The surface of ClpS that this binder covers is a helical face rich in methionine and other nonpolar residues, dotted with glutamates and bordered by loops. ClpS is the bacterial adapter protein of the ATP-dependent Clp protease. The minibinder, 94 residues long, meets it mainly through helix 5 and the stretch from helix 2 through a loop into helix 3.

Target sequence: MGASTSTIQKTRVKVKEPKRYKVIMHNDDFTSMEFVIFVLMNIFNKNEMEANDLMMKVHKGGSAIVGTYSYDIAKSKMEKTTALARQEGFPFKVTIEVV

Starting binder: MSEEIVRRRVEALRKLASLPIDKAIDAYSEYSKEFAGEVPASVSMELMEEAVERIGDKELEEILELLYKAAPTRIIAHGLFVLLSVIYKKRRRQ

In silico complex, binder last:
């Protein structure tokens, strides 16, 4: 008695390349420069110079892209950053968007 | 006025060396929140560079050491350490 009938009703899913997500930091008037530098270095793996430069870009441009990742990594970094911001008393906003 | 902002930055930085470090970081955190929307970040960085110049290398090195010790447990200490380190390294190259 064969058990092959279950293989006939498979659902086809086209998965080519996973979508990439950019992580965006948004400026506000309450989050300190020091907090943003910390996050950029420790969550987004920027070096000291990169972190300083990106912090100023966020402020000057209103927002800045700080990295591009798979969905689960981008979401995790966004969630970690948001939790840390609230722990420190900042309204810092981080979002993700498909590239 | 720019001069008043620089004086407040000098005061904030000097308190880091004159208070118990946890209290000093708490006080600095409140200063940094007040300053966040005060001027554009490029201007704020310039004013911090001026404040650091007034403090001088010896006192800055003491502050950096205190911040380094606090950095593993105080997020604001870590970020400030990095910000001041960049300024300190820039001055020593000149």
């Amino acid at each position: 008695m064969g058990a092959s009938t279950s293989t006939i009703q498979k659902t086809r899913v086209k998965v080519k390349e996973p979508k990439r997500y950019k992580v965006i930091m948004h400026n506000d008037d309450f989050t300190s420069m020091e907090f943003v530098i910390f996050v950029l270095m420790n969550i987004f793996n920027k070096n000291e110079m990169e972190a300083n430069d990106l912090m100023m870009k966020v402020h000057k441009g209103g927002s800045a892209i700080v990295g591009t990742y798979s969905y689960d990594i981008a979401k995790s970094k966004m969630e970690k950053t948001t939790a840390l911001a609230r722990q420190e008393g900042f309204p810092f906003k981080v979002t993700i968007e498909v590239v | 006025m720019s001069e008043e902002i620089v004086r407040r930055r000098v005061e904030a930085l000097r308190k880091l060396a004159s208070l118990p470090i946890d209290k000093a970081i708490d006080a600095y955190s409140e200063y940094s929140k007040e300053f966040a929307g005060e001027v554009p970040a490029s201007v704020s960085m310039e004013l911090m560079e001026e404040a650091v110049e007034r403090i001088g290398d010896k006192e800055l090195e003491e502050i950096l050491e205190l911040l380094y010790k606090a950095a593993p447990t105080r997020i604001i200490a870590h970020g400030l350490f990095v910000l001041l380190s960049v300024i300190y390294k820039k001055r020593r190259r000149q």

All structures and outcomes here are computed, not measured. Each trial mutates the parent, meaning the best binder so far.

Trial 1, L80Q/L83F, changes two leucines of helix 5: Leu80 lies against target Glu34, and Leu83 against target Met33 and Ile37. The pair is expected to hurt badly. The variant has no reliable placement on ClpS; a rigid ring at 83 may crowd the interface, though the glutamine could also be responsible.

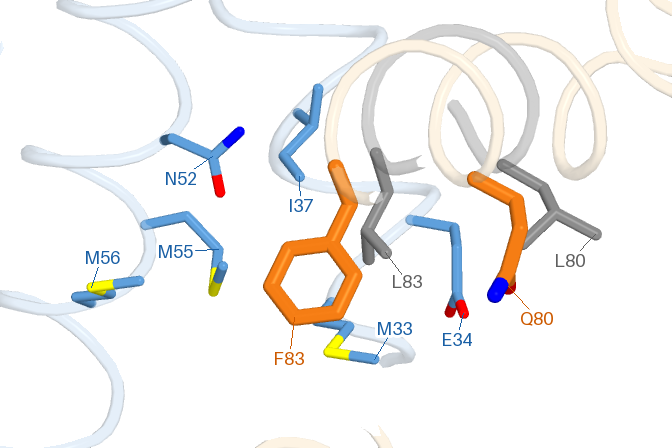
L80Q/L83F near target Met33, Glu34 and Ile37, with old side chains gray, new ones orange and target residues blue. Each close-up shows one of several predicted models, with close polar atoms joined by dashes; the description keeps to bonds found in a majority of the models.

Trial 2 makes V39S/A41Y in the loop. Val39 grazes target His59, while Ala41 touches target Met56 and His59 and hydrogen-bonds to the latter through its backbone. By the score the variant is far inferior. Its position is uncertain, perhaps because tyrosine cannot fit where alanine sits so close.

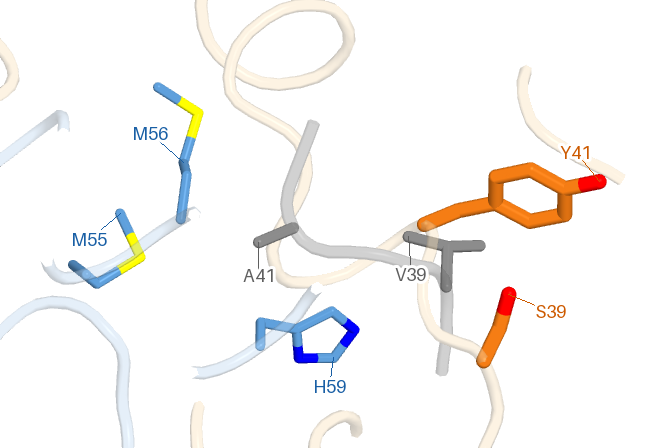
V39S/A41Y overlaid on the parent's pose, beside target Met55, Met56 and His59.

Trial 3, V82W, enlarges a helix 5 residue that contacts target Ile37, Met41 and Glu48. The score is essentially unchanged, and the parent stays. Trp82 keeps target Met41 and Glu48 but not Ile37. Binder His78 gains target Met41 while binder Ile76 loses target Glu34, so gains and losses may cancel.

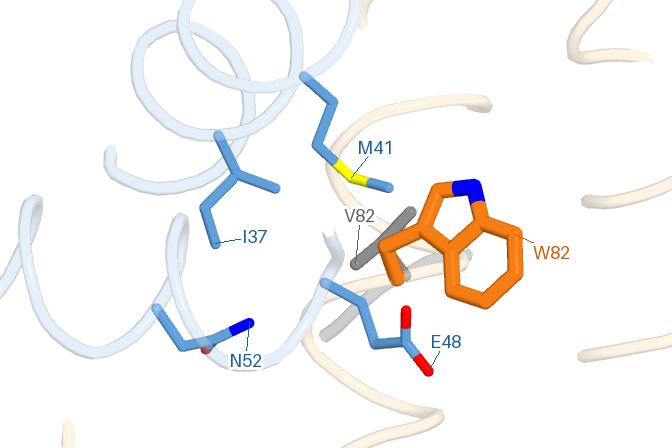
V82W with target Ile37, Met41, Glu48 and Asn52.

Trial 4 is A36N, at a loop alanine resting against target Phe30. This mutation is expected to help greatly and is carried forward. Asn36 keeps that contact and adds a hydrogen bond to the backbone of the same phenylalanine. The backbone of binder Ala41 now bonds to target Asp29, and binder Met48 reaches target Met33. The short amide side chain plausibly anchors the loop and helps its neighbors settle.

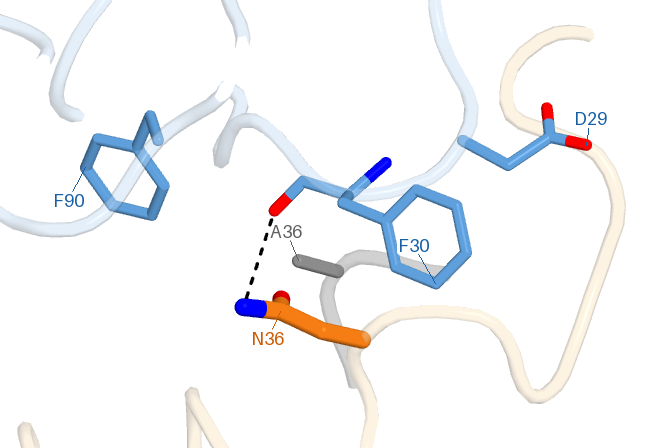
A36N near target Asp29, Phe30 and Phe90, with the old binder overlaid on the new pose.

Trial 5, N36E/A41R, replaces that asparagine at target Phe30 along with Ala41, whose backbone bonds to target Asp29 and His59. A much weaker binder is expected. No dependable complex emerges. Glutamate lacks the amide's hydrogen-bond donor and arginine needs far more room than alanine, so either might unseat the loop.

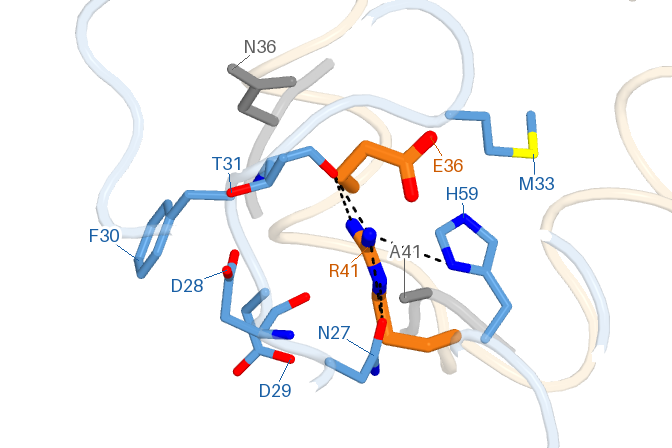
N36E/A41R among target Asp28, Asp29, Phe30 and His59.

Trial 6, S42Q/L80V, alters two light contacts: loop Ser42 brushes target His59 and Lys60, and Leu80 now only skims target Glu34. The result is far inferior by the score, with no settled binding mode. The old contacts do not explain so large a loss, although valine's poor fit to helices could contribute.

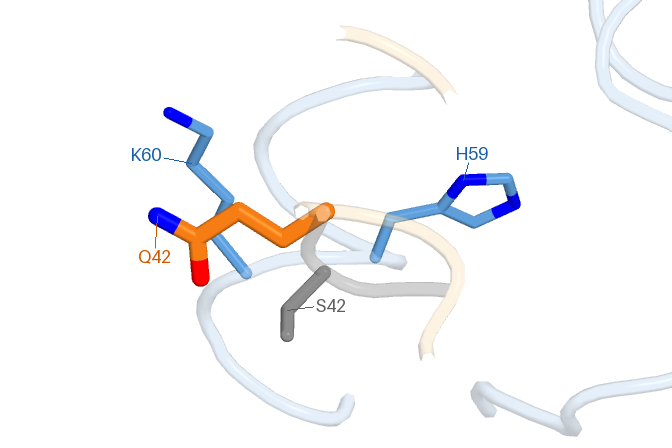
S42Q overlaid on the parent's pose, beside target His59 and Lys60.

Trial 7, G37K, adds a side chain to the loop glycine that shares a backbone-to-backbone hydrogen bond with target Asp29. It is expected to hurt severely. Lys37 touches target Phe30, but the glycine's bond is gone, as are those from binder Ala41 to target Asp29 and His59, and binder Met48 leaves target Met33. New bonds from binder Ser32 to target Glu34 and binder Asn36 to target Thr31 apparently cannot compensate. Glycine probably permits a loop shape that lysine disfavors.

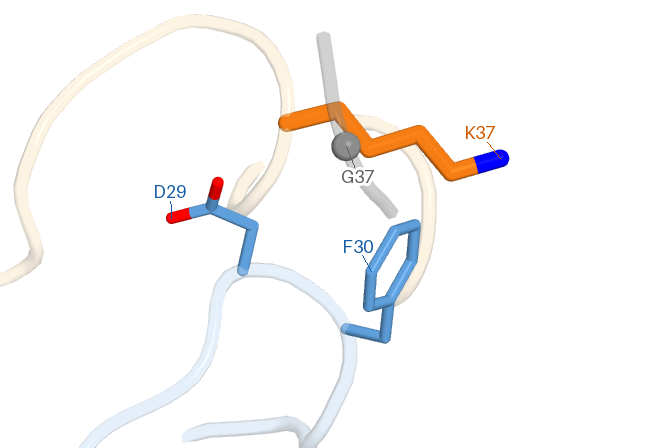
G37K with target Asp29 and Phe30.

Trial 8 combines L66A/H78Y. Leu66 in helix 4 has no lasting contact with ClpS; His78 in helix 5 meets target Phe38 and hydrogen-bonds to target Asn42. The variant is superior by the score, and both mutations are kept. Tyr78 retains the bond and lies against target Phe38, Met41 and Asn42, while binder Ile75 loses target Glu88. Broader coverage by the larger ring is the likely benefit, but an effect of L66A cannot be excluded.

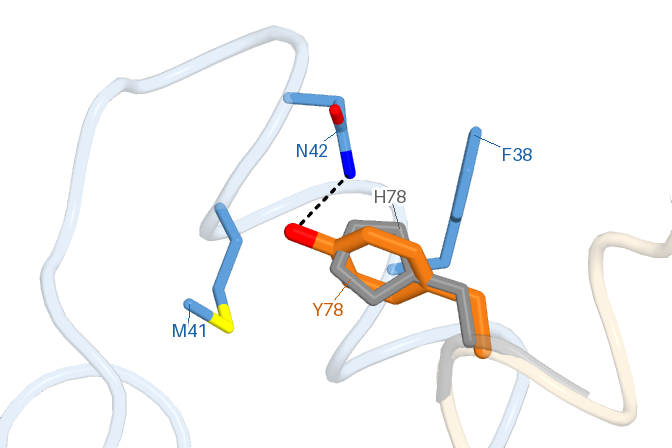
H78Y with target Phe38, Met41 and Asn42.

Trial 9 makes A41L/S42N in the loop. In this parent Ala41 touches target His59, and the backbones of Ala41 and Ser42 bond to target Asp29 and Lys60, respectively. Binding is expected to be far weaker. The binder cannot be placed with confidence, and added bulk may be holding the loop backbone away from its partners.

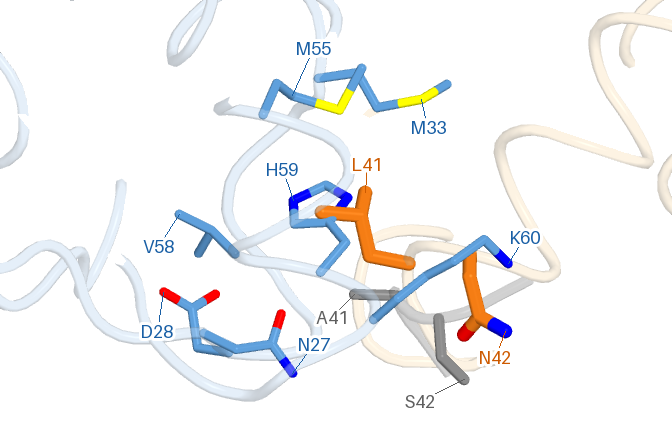
A41L/S42N overlaid on the parent's pose, near target Asp28, His59 and Lys60.

Trial 10, I75V/L83K, changes helix 5 where Ile75 meets target Phe38 and Leu84, and Leu83 meets target Met33 and Ile37. Together the mutations are expected to hurt greatly. The arrangement of the complex is unresolved. Burying a lysine charge against nonpolar side chains is a likely cost, and the shorter valine may also lose contact.

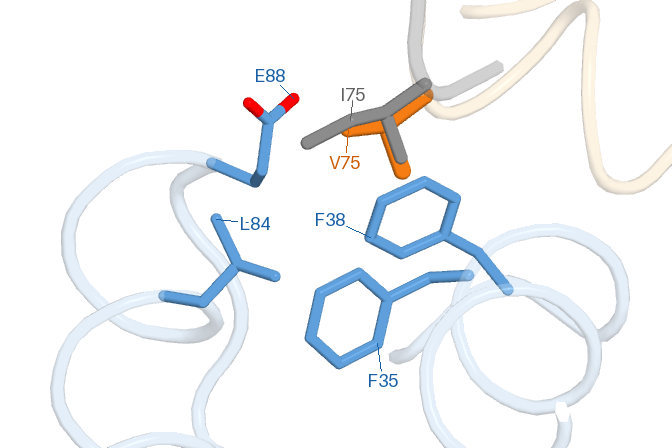
I75V with target Phe35, Phe38, Leu84 and Glu88.

Trial 11, N36T/P40N, replaces two loop residues: Asn36, which leans on target Phe30, and Pro40, at the fringe of target Asp29. The score marks it as far inferior, and its predicted position is unreliable. Threonine may not reproduce asparagine's reach, and removing proline may loosen the loop.

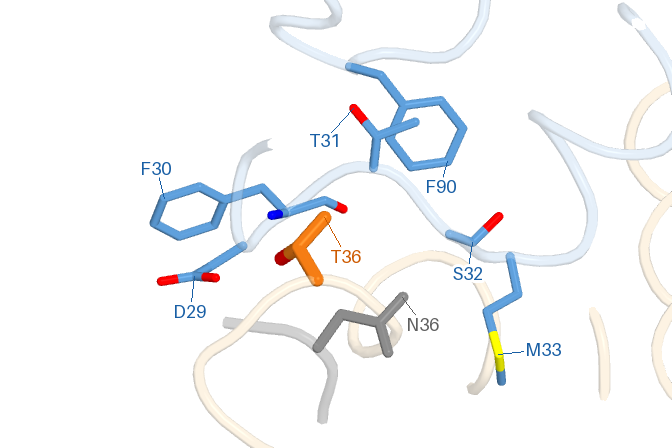
N36T overlaid on the parent's pose, near target Asp29, Phe30 and Thr31.

Trial 12, L83I, swaps the leucine against target Met33 and Ile37 for its isomer. This is expected to be a much weaker binder. Ile83 keeps both contacts and adds target Glu34, and binder Ile75 gains target Phe35 and Glu88. However, the backbone bonds from binder Ala41 and Ser42 disappear, along with the salt bridge from binder Glu46 to target Lys60. Branching nearer the backbone may shift the binder enough to pull these polar contacts apart.

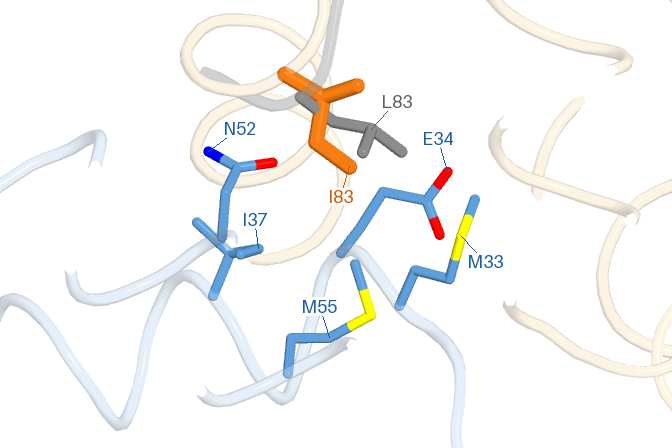
L83I with target Met33, Glu34 and Ile37.

Trial 13 is M45T/I75D. Met45 in helix 3 covers target Met33 and Met56, and Ile75 adjoins target Phe38 and Leu84. The combination is expected to hurt heavily and yields no trustworthy pose. Both mutations remove nonpolar surface, and the aspartate may also be repelled by target Glu88.

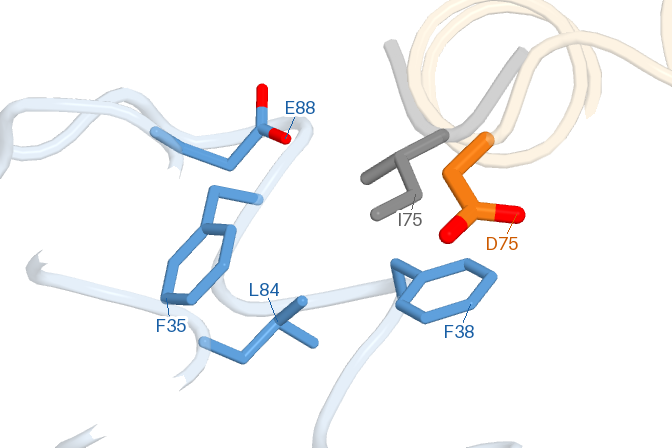
I75D overlaid on the parent's pose, near target Phe38, Leu84 and Glu88.

Trial 14, S42A/I75M, replaces Ser42, whose backbone bonds to target Lys60, and the same isoleucine beside target Phe38 and Leu84. By the score it is greatly inferior. With the placement uncertain, contacts offer no explanation: alanine could still make a backbone bond, and methionine remains nonpolar, though more flexible.

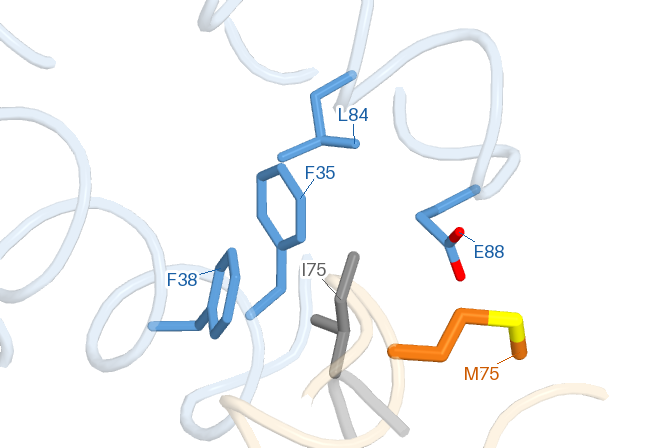
I75M overlaid on the parent's pose, near target Phe35, Phe38 and Leu84.

Trial 15, G79I, puts a branched side chain on a helix 5 glycine in faint contact with target Glu34 and Ile37. Far weaker binding is expected, and no clear docking is found. The glycine probably lets the two helices approach closely, so its sparse contacts need not mean there is a cavity to fill.

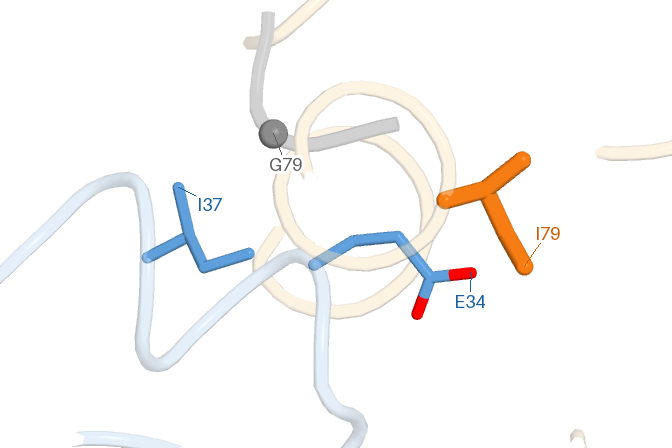
G79I overlaid on the parent's pose, beside target Glu34 and Ile37.

Trial 16 makes E46R/Y78E. Glu46 in helix 3 forms a salt bridge with target Lys60, and Tyr78 spans target Phe38, Met41 and Asn42. These mutations are expected to hurt sharply. The resulting geometry is doubtful, but arginine would face a like charge, and glutamate would put a charge where an aromatic ring covers largely nonpolar surface.

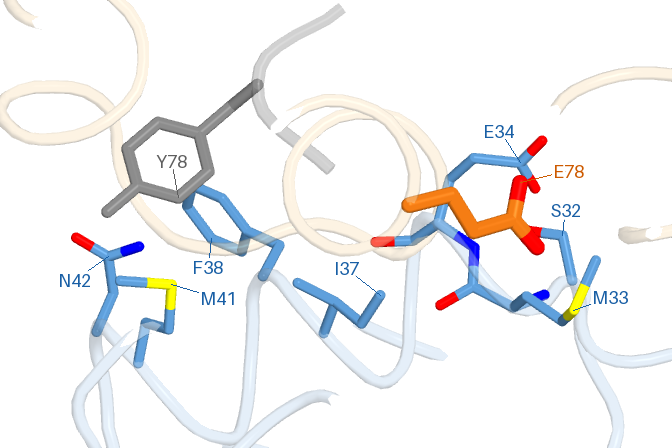
Y78E overlaid on the parent's pose, near target Phe38, Met41 and Asn42.

Trial 17, Y28F/L83R, changes Tyr28 in helix 2, which touches and hydrogen-bonds to target Glu34, and Leu83, next to target Met33 and Ile37. The variant is far inferior by the score and lacks a credible placement. Phenylalanine has no hydroxyl for that bond, and arginine brings charge to a nonpolar patch; either could account for the loss.

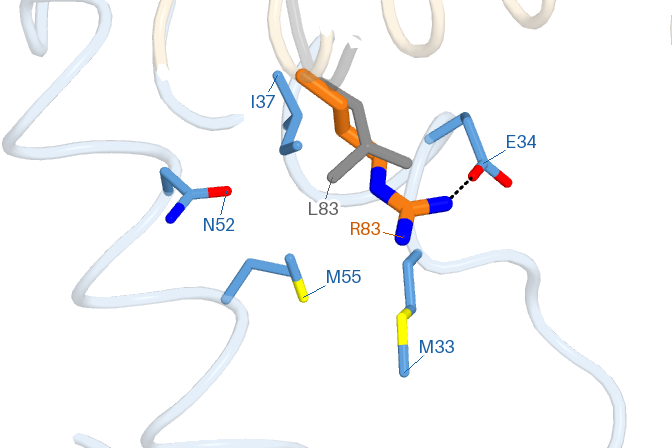
L83R with target Met33, Glu34 and Ile37.

Trial 18, M48T, shortens the helix 3 methionine that reaches target Met33. The expected result is a much weaker binder. Thr48 hardly reaches that residue, and backbone bonds are lost from binder Gly37 and Ala41 to target Asp29 and from binder Ser42 to target Lys60. The long side chain seems to brace the neighboring loop in its binding position.

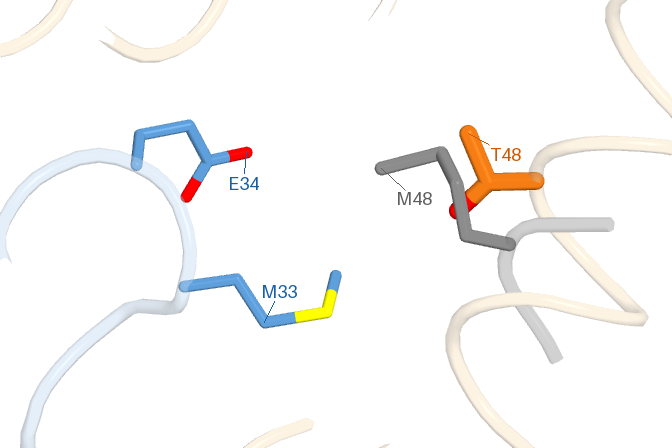
M48T with target Met33 and Glu34.

Trial 19 combines S44A/I75W. Ser44 in helix 3 sits against target Met33, and Ile75 against target Phe38 and Leu84. The pair is expected to help greatly, and both mutations are kept. Ala44 holds the same contact, while Trp75 gives up target Leu84, spreads across target Glu34, Phe35, Phe38, Glu88 and Phe90, and hydrogen-bonds to that Glu88. Binder Leu83 also gains target Glu34. The indole likely suits this site by offering a broad ring to the phenylalanines and an NH to the carboxylate. Alanine may also favor the helix and its nonpolar neighbor, so the credit cannot be divided.

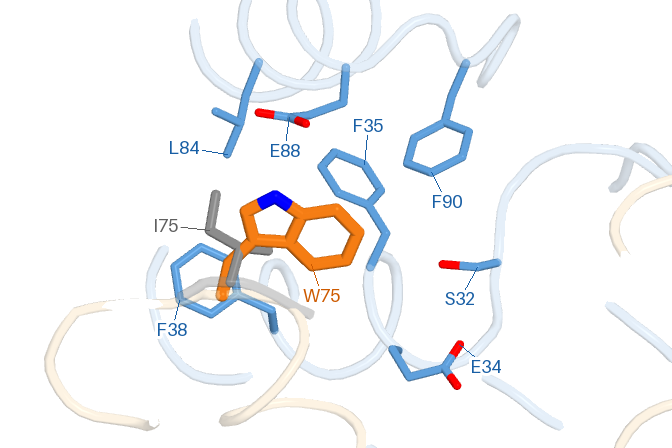
I75W with target Glu34, Phe35, Phe38, Glu88 and Phe90.

The best design overall is that of trial 19, carrying A36N/S44A/L66A/I75W/H78Y. It is far superior to the start by the score, and its interface is predicted with confidence.

Final binder: MSEEIVRRRVEALRKLASLPIDKAIDAYSEYSKEFNGEVPASVAMELMEEAVERIGDKELEEILEALYKAAPTRWIAYGLFVLLSVIYKKRRRQ

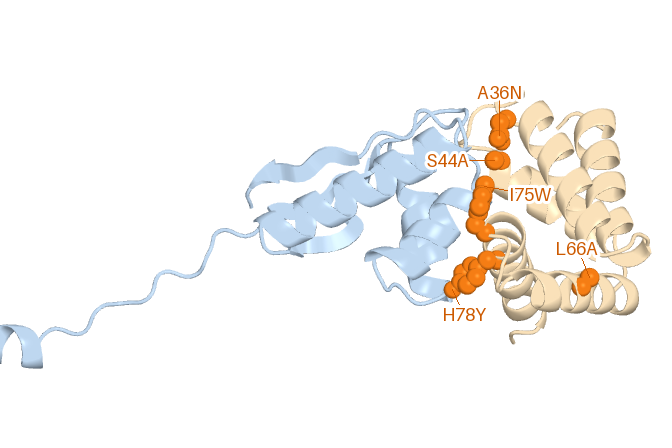
The final complex, with ClpS pale blue, the binder pale orange and side chains that differ from the start as orange spheres.

Against ClpS, the predictions favor aromatic and nonpolar coverage of the helical face, joined to a closely fitted loop. On binder helix 5, that means tryptophan at 75 among the target's phenylalanines and tyrosine at 78 over target Phe38, Met41 and Asn42, each also making a hydrogen bond, although each arrives with a second mutation. Target Met33 is best surrounded by binder Ala44, Met45, Met48 and Leu83, with single mutations supporting the long methionine at 48 and the particular shape of leucine at 83. Binder position 82 accepts either valine or tryptophan.

In the binder's loop, the predictions favor asparagine at 36 for the backbone of target Phe30, glycine at 37, and the existing small Ala41 and Ser42, preserving backbone bonds to target Asp29, His59 and Lys60. The modelled interface also gives target charges their partners: binder Arg9 and Tyr28 for target Glu34, binder Glu46 for target Lys60, and binder Lys89 for target Glu48.

The clearest things to avoid in the binder are bulk at Gly37 or Gly79, threonine at 48 and isoleucine at 83. Paired mutations also argue, less directly, against large residues at 41 and charges at 75, 78 or 83. Extra contacts along helix 5 are not favored when they come at the cost of the loop's hydrogen bonds.